The binder, a 125-residue nanobody, covered a patch of helices and adjoining loops on its target, a No apical meristem-associated C-terminal domain-containing protein from Phytophthora. Nonpolar and charged side chains lay close together on this surface. All structures were computed, and each edit's effect was inferred from those predictions rather than measured.

Target sequence: MEGQRVDTIRSLKFDGKNFLAYKEGLKAALRARKCWKILIGRETKPEKDGTRATKQKRKEYRNKVLLLNDILTNTLDDGTRVRLAHLKNPQAKWAALVDDFEKKSFASGGDPAGINTNA

Starting binder sequence: EVQLVESGGGVVQPGRSLRLSCAASGFRLSTYHMHWVRQAPGKGLEWIGNIYVDGDTEYNPSLKSLVTISRDDSTNTLYLQMNSLRAEDTAIYYCARPNRPLATSAGNPDGLAYWGKGTLVTVSS

A model of the two together, with the target as the first chain:
Amino acid sequence: MEGQRVDTIRSLKFDGKNFLAYKEGLKAALRARKCWKILIGRETKPEKDGTRATKQKRKEYRNKVLLLNDILTNTLDDGTRVRLAHLKNPQAKWAALVDDFEKKSFASGGDPAGINTNA
Amino acid sequence: EVQLVESGGGVVQPGRSLRLSCAASGFRLSTYHMHWVRQAPGKGLEWIGNIYVDGDTEYNPSLKSLVTISRDDSTNTLYLQMNSLRAEDTAIYYCARPNRPLATSAGNPDGLAYWGKGTLVTVSS
């Protein structure tokens, strides 16, 4: 059925348990909207240089940041959204999500605080 | 405590290759854009390049044909491969991390808050 996938982001939900699937879905959706590199910090706000071209690019960047915040707000579960609410920008929210939910793969024996239920 | 420990330096003949390692602890490499920087004797800091969290890289244009940055998330280790070494590549090599996860100052050493002690590479001709 053509056309039924107009807004794949609205069907994308993090439930606290599905981080790998959520990440891959979010990555695909944000790449389509040219926002993924902004979320992961590869693309930064252009510095002012007094030109109209840069002023327009800075406006586009700000609009994409607003879109990123909206997407995270609407795709995260209520508990996760509230926990991250103190973080101002979407990159900080994403870094916190990765730190909390992505599998540990380095040599240190420490667990994320949210996984240690014995405390 | 964030720690970065470089290794793999030493004396090497011109024309040879060398791989440096940077063991990271206290944070995940996969959440930071990581950097390599070098300092030749009596010279200022020279940015070599960085690896983004998605695995893509960016290099100093003057060095990009000679270097490759990679990382192994399972061992939390960053690597710098250097090829066709010359006497002018003699330097202390540092790995460095930005202050914040996903920091927005790619390729800019001013944003690098955590540094290792460095590993000396001497290219003897």
């Amino acid at each position: 059925m053509e056309g039924q996938r107009v807004d794949t982001i609205r069907s994308l939900k993090f439930d606290g348990k599905n981080f790998l699937a959520y990440k891959e879905g979010l990555k695909a959706a944000l790449r389509a909207r040219k926002c993924w590199k902004i979320l992961i910090g590869r693309e930064t706000k252009p510095e002012k240089d007094g030109t109209r071209a840069t002023k327009q690019k800075r406006k586009e960047y700000r609009n994409k940041v607003l879109l990123l915040n909206d997407i995270l707000t609407n795709t995260l579960d209520d508990g996760t959204r509230v926990r991250l609410a103190h973080l101002k920008n979407p990159q900080a929210k994403w870094a916190a999500l990765v730190d909390d939910f992505e599998k540990k793969s380095f040599a240190s024996g420490g667990d994320p605080a949210g996984i240690n239920t014995n405390a | 405590e964030v720690q970065l420990v470089e290794s793999g330096g030493g004396v090497v003949q011109p024309g040879r290759s060398l791989r440096l390692s940077c063991a990271a602890s206290g944070f995940r490499l996969s959440t930071y854009h990581m950097h390599w920087v070098r300092q030749a004797p009596g010279k200022g800091l020279e940015w070599i390049g960085n690896i983004y969290v998605d695995g893509d890289t960016e290099y100093n244009p003057s060095l990009k044909s000679l270097v490759t940055i990679s990382r192994d998330d399972s061992t939390n280790t960053l690597y710098l491969q250097m090829n066709s070494l010359r006497a002018e590549d003699t330097a202390i090599y540092y790995c460095a991390r930005p202050n914040r996860p996903l920091a927005t100052s790619a390729g800019n050493p001013d944003g690098l808050a955590y540094w290792g002690k460095g590993t000396l590479v001497t290219v003897s001709s």

Residues are numbered sequentially along each chain, without an antibody numbering scheme. Each mutant was made from the best design so far, called the reference, and compared with it.

## Mutant 1: T104N

The binder's T104, in CDR3, only grazed the target loop residues G41 and T44. With T104N, the complex was predicted to be tighter than with the starting design, and this mutant became the reference.

N104 hydrogen-bonded to the target backbone at G41 and R42 and rested against T44. Asparagine's amide reaches farther than threonine's hydroxyl, which probably brought that backbone within range. The binder also shifted, losing a hydrogen bond from its R28 to the backbone of target E102.

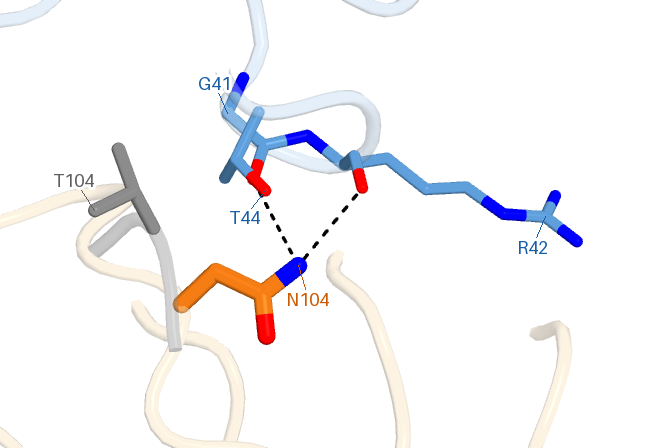
T104N beside target G41, R42 and T44, with the old side chain gray, the new one orange and target residues blue. Dashes in these pictures mark polar contacts in a single prediction; the text goes by what most predictions agree on, which may be fewer bonds.

## Mutant 2: G111Q

The edit G111Q replaced a CDR3 glycine that had no lasting contact with the target. The predicted effect was a tighter hold, and the edit was carried forward.

Q111 made no lasting contact either, but the binder moved, bringing its R28 against target K104 and its framework N76 against target F106. Replacing a flexible glycine may have acted indirectly, through the shape of CDR3.

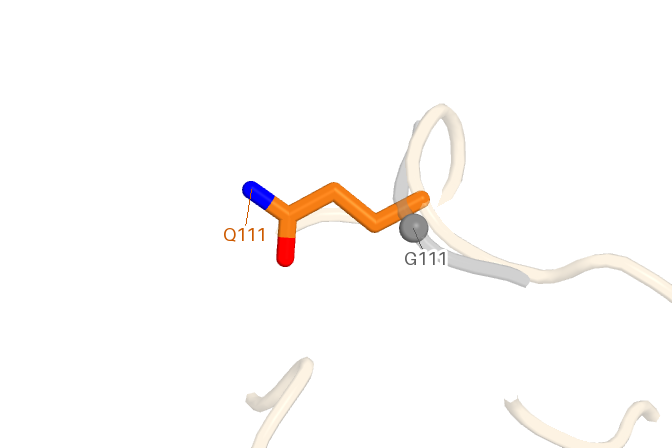
G111Q, with the old binder laid onto the new pose and no target residue near enough to draw.

## Mutant 3: R28K/Y52I

The binder was altered by R28K/Y52I. In CDR1, R28 had hydrogen-bonded to the backbone of target V98 and E102 and touched K104 and F106, while Y52 in CDR2 had lain against target R42. The modelled grip was greatly loosened, and the reference stayed.

The mutant could not be placed reliably on the target. Lysine offers fewer hydrogen bonds than arginine and isoleucine lacks an aromatic face, so either edit could have been responsible.

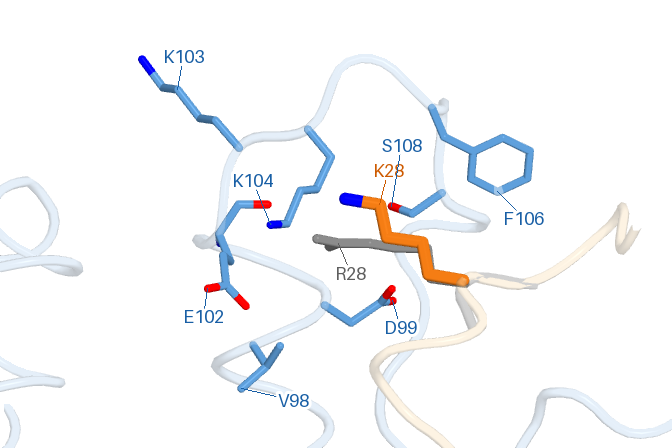
R28K laid onto the earlier design's pose, near target V98, E102, K104 and F106.

## Mutant 4: H33T/Y52W

Consider H33T/Y52W. The binder's H33, in CDR1, had hydrogen-bonded to the backbone of target I40 and touched G41, next to where binder Y52 met target R42. The pair was predicted to hurt binding badly and was dropped.

No dependable arrangement emerged. Threonine may have been too short to reach the backbone, or tryptophan too bulky, but the effects could not be separated.

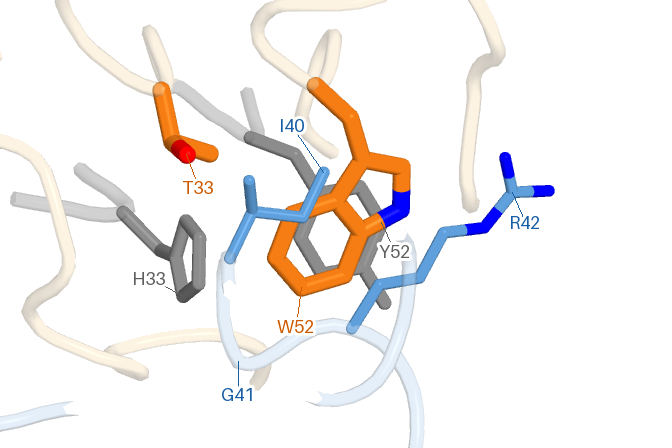
H33T/Y52W beside target I40, G41 and R42.

## Mutant 5: L102T/N104S

L102T/N104S changed two CDR3 residues. L102 had nestled against target I40, Q91 and A95, and N104 had held the backbone of target R42 and touched T44. The computed complex was far looser than with the reference, so neither edit was kept.

The binder's position became uncertain. Both replacements were smaller, which might have cost nonpolar packing on the helices, hydrogen bonding to the loop, or both.

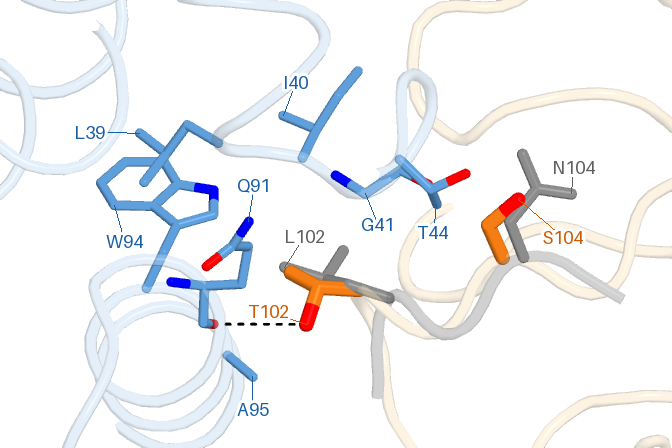
L102T/N104S among target I40, G41, T44, Q91, W94 and A95.

## Mutant 6: V53I

The edit V53I added one carbon to a CDR2 valine that sat against target I40. The expected effect was a looser hold, and valine stayed.

I53 still touched I40, but the binder shifted, parting its R28 from target K104 and its N76 from target F106. Extra bulk in a snug spot may have disturbed packing farther away.

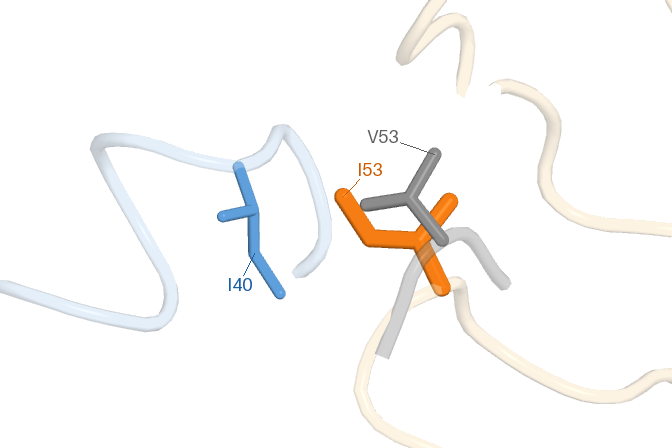
V53I beside target I40.

## Mutant 7: D110N

The binder was altered by D110N, which neutralized a CDR3 aspartate with no persistent target contact. Its predicted grip stayed about as it was, and the edit was not retained.

Although the pose moved, N110 also found no regular partner, suggesting that this charge mattered little to the interface.

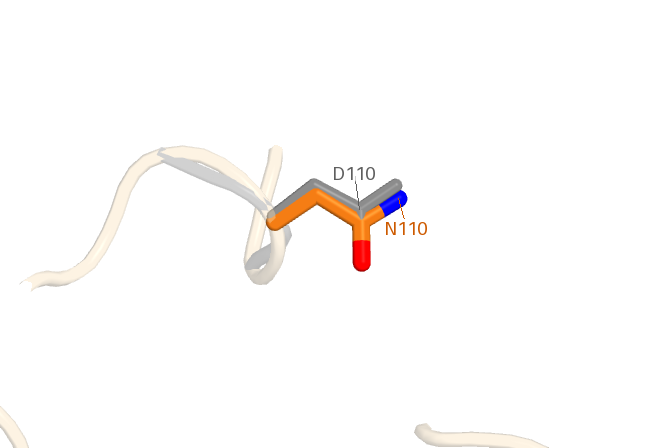
D110N, with the old binder laid onto the new pose and no target residue within drawing range.

## Mutant 8: D56E

Next came D56E, in CDR2, where D56 had touched target R42 and formed a salt bridge with it. The edit made little difference to predicted binding, and D56 remained.

The longer E56 still touched R42 but lacked the salt bridge. That bridge was apparently dispensable, perhaps because the binder's D54 also paired with R42.

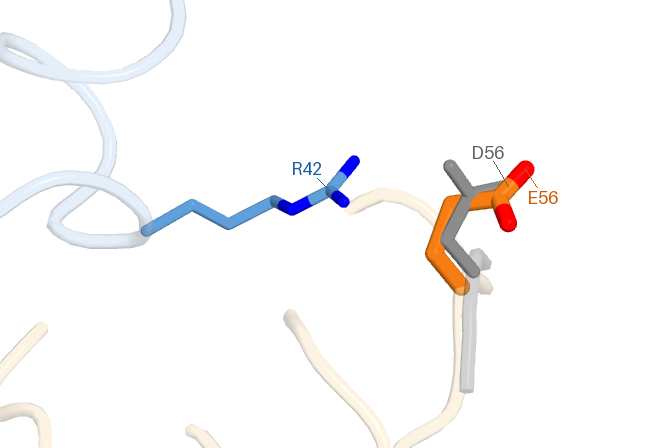
D56E beside target R42.

## Mutant 9: V53L

V53L returned to the binder valine resting on target I40. The complex bearing it was predicted to be much looser than with the reference, and the edit was discarded.

No trustworthy pose was found. Leucine is as large as isoleucine but branches farther from the backbone. Together, the two mutants suggested that this site had little spare room and tolerated valine-like branching better.

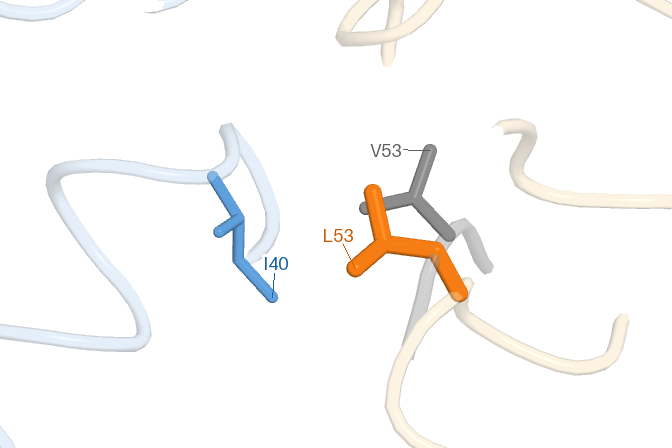
V53L beside target I40.

## Mutant 10: R28Y/E58N

The edits were R28Y/E58N. The binder's R28 had bonded to the backbone of target V98 and E102 and touched F106 and K104, whose positive charge lay close to its own. E58, in CDR2, had no stable target contact. The predicted effect was a tighter hold, and both edits entered the reference.

In a shifted pose, Y28 lay against target K104, F106, D111, A113 and I115 and hydrogen-bonded to D111 and N116. Binder G26 gained a backbone-to-backbone hydrogen bond with target A113, binder T31 met target A95, and binder N76 moved from target F106 to P112. Tyrosine plausibly relieved charge repulsion while offering a ring for packing and a hydroxyl for hydrogen bonding. Neither edit was tested alone, however, so E58N may have contributed.

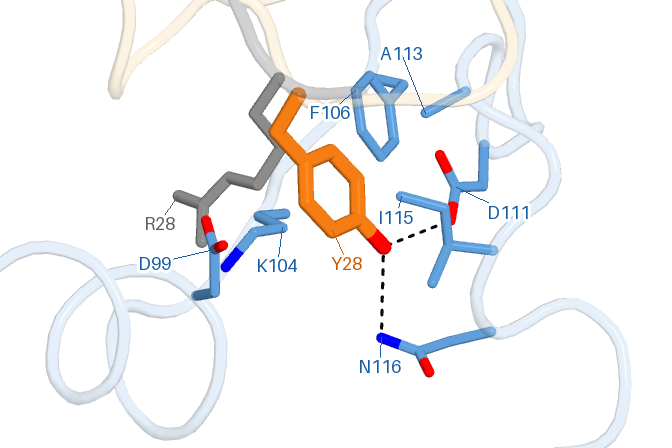
R28Y, with the old binder laid onto the new pose, near target K104, F106, D111, A113, I115 and N116.

## Mutant 11: Y28I/P101I

The binder was altered by Y28I/P101I. Y28 had engaged the target loop between K104 and N116, and P101 in CDR3 had touched target A95. The computed grip was sharply loosened, and the reference stood.

I28 touched only target E102 and F106, and the shifted binder lost contacts made by its G26, T31 and N76. I101 reached target V98 and D99 as well as A95. Losing tyrosine's network probably outweighed that gain, though removing proline could also have unsettled CDR3.

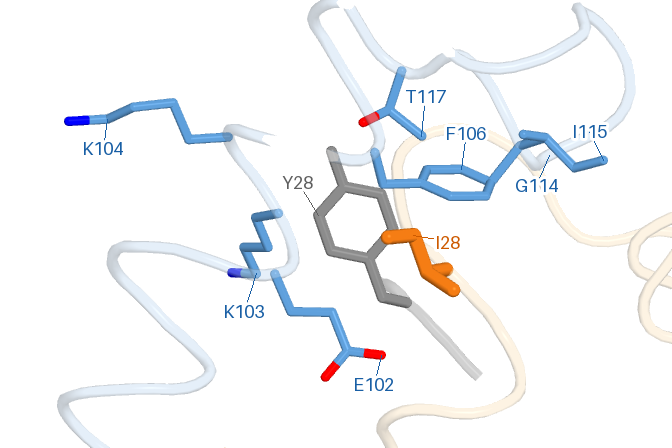
Y28I near target E102, K104, F106 and I115.

## Mutant 12: D54Y

Now take D54Y. In CDR2, D54 had touched target I40 and R42 and formed a salt bridge with the latter. The edit was predicted to hurt binding severely and was set aside.

The mutant had no well-defined placement. Tyrosine removed a complementary charge and added a large ring, and either might have disrupted the fit around R42.

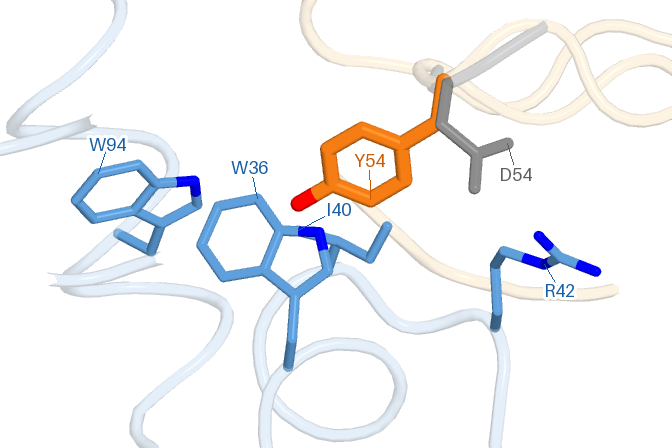
D54Y laid onto the earlier design's pose, near target W36, I40, R42 and W94.

## Mutant 13: Y28L

Y28L changed only the binder tyrosine that lay along the target loop and bonded to its D111 and N116. The modelled complex was looser than with the reference, so Y28 was kept.

L28 touched just target D99 and F106. As the binder shifted, its G26 lost target A113, its L102 lost target W94, and its N76 slid from target P112 back to F106. Like isoleucine, leucine has neither ring nor hydroxyl, suggesting that nonpolar character alone was insufficient here.

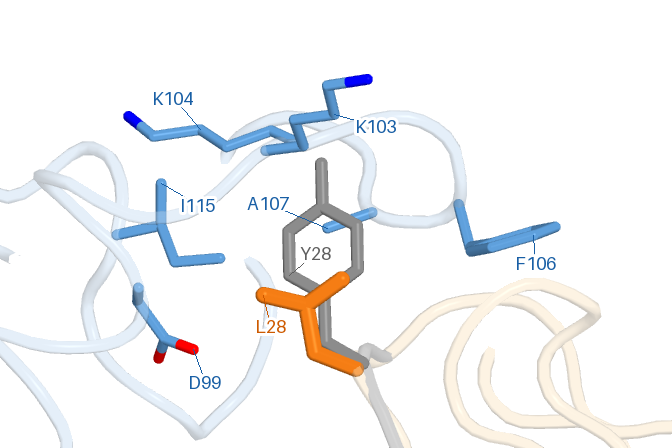
Y28L, with the old binder laid onto the new pose, near target D99, K104, F106 and I115.

## Mutant 14: D56E

The edit D56E recurred on the newer reference, where binder D56 still formed a salt bridge with target R42. The predicted hold was neither clearly tighter nor looser, and the edit was left out.

E56 again kept the contact without the bridge, supporting the inference that either acidic residue could serve.

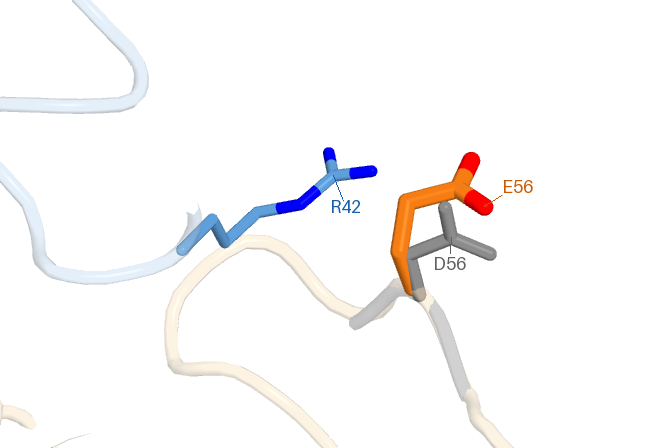
D56E next to target R42.

## Mutant 15: Y52D

The binder was altered by Y52D, replacing the CDR2 ring that lay against target R42. Its expected grip was greatly weakened, and the reference was unchanged.

No reliable pose remained, even though aspartate could in principle attract arginine. An aromatic face can stack on arginine's flat, charged end, and that packing may have mattered more than another acid. Isoleucine and tryptophan had also fared poorly here, consistent with a need for tyrosine's particular shape, although both had come with a second edit.

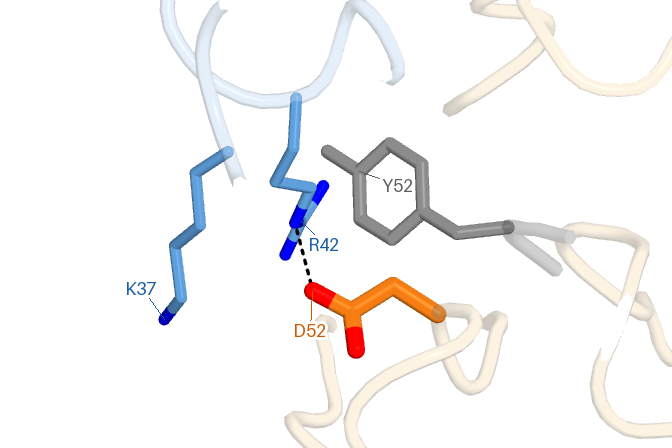
Y52D near target K37 and R42.

## What the predictions favored

The best design of the series was mutant 10, carrying R28Y/E58N/T104N/G111Q. Its predicted binding was far better than the start's, with moderate confidence in the modelled interface.

Final binder sequence: EVQLVESGGGVVQPGRSLRLSCAASGFYLSTYHMHWVRQAPGKGLEWIGNIYVDGDTNYNPSLKSLVTISRDDSTNTLYLQMNSLRAEDTAIYYCARPNRPLANSAGNPDQLAYWGKGTLVTVSS

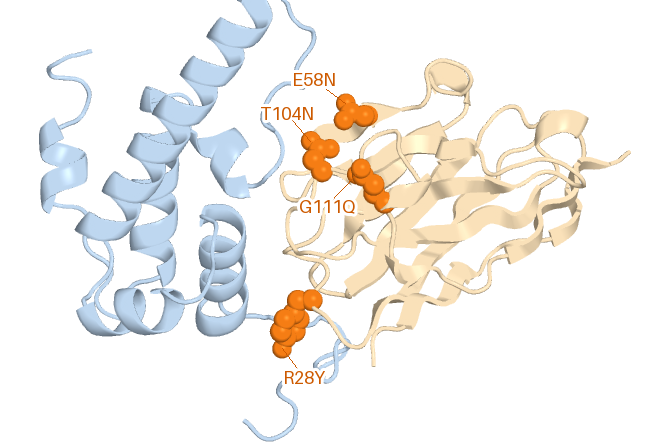
The whole final complex, with the target pale blue, the binder pale orange and side chains differing from the start as orange spheres.

The predictions favored a binder that engaged two target loops and the helical surface between them. At the loop from K104 to N116, they preferred tyrosine at binder position 28, able both to pack and to hydrogen-bond. Around target I40 to T44, they favored the binder's aromatic Y52, compact V53 and acidic D54, with H33 and N104 bonding to the target backbone. The binder's nonpolar P101 and L102 covered the helices, though these, like H33, were never changed alone. Away from direct contact, glutamine was preferred to glycine at binder position 111, while D56E and D110N made little difference. The changes to avoid in the binder were aliphatic residues at 28, extra bulk at 53, an acid in place of the ring at 52, and a ring in place of the acid at 54.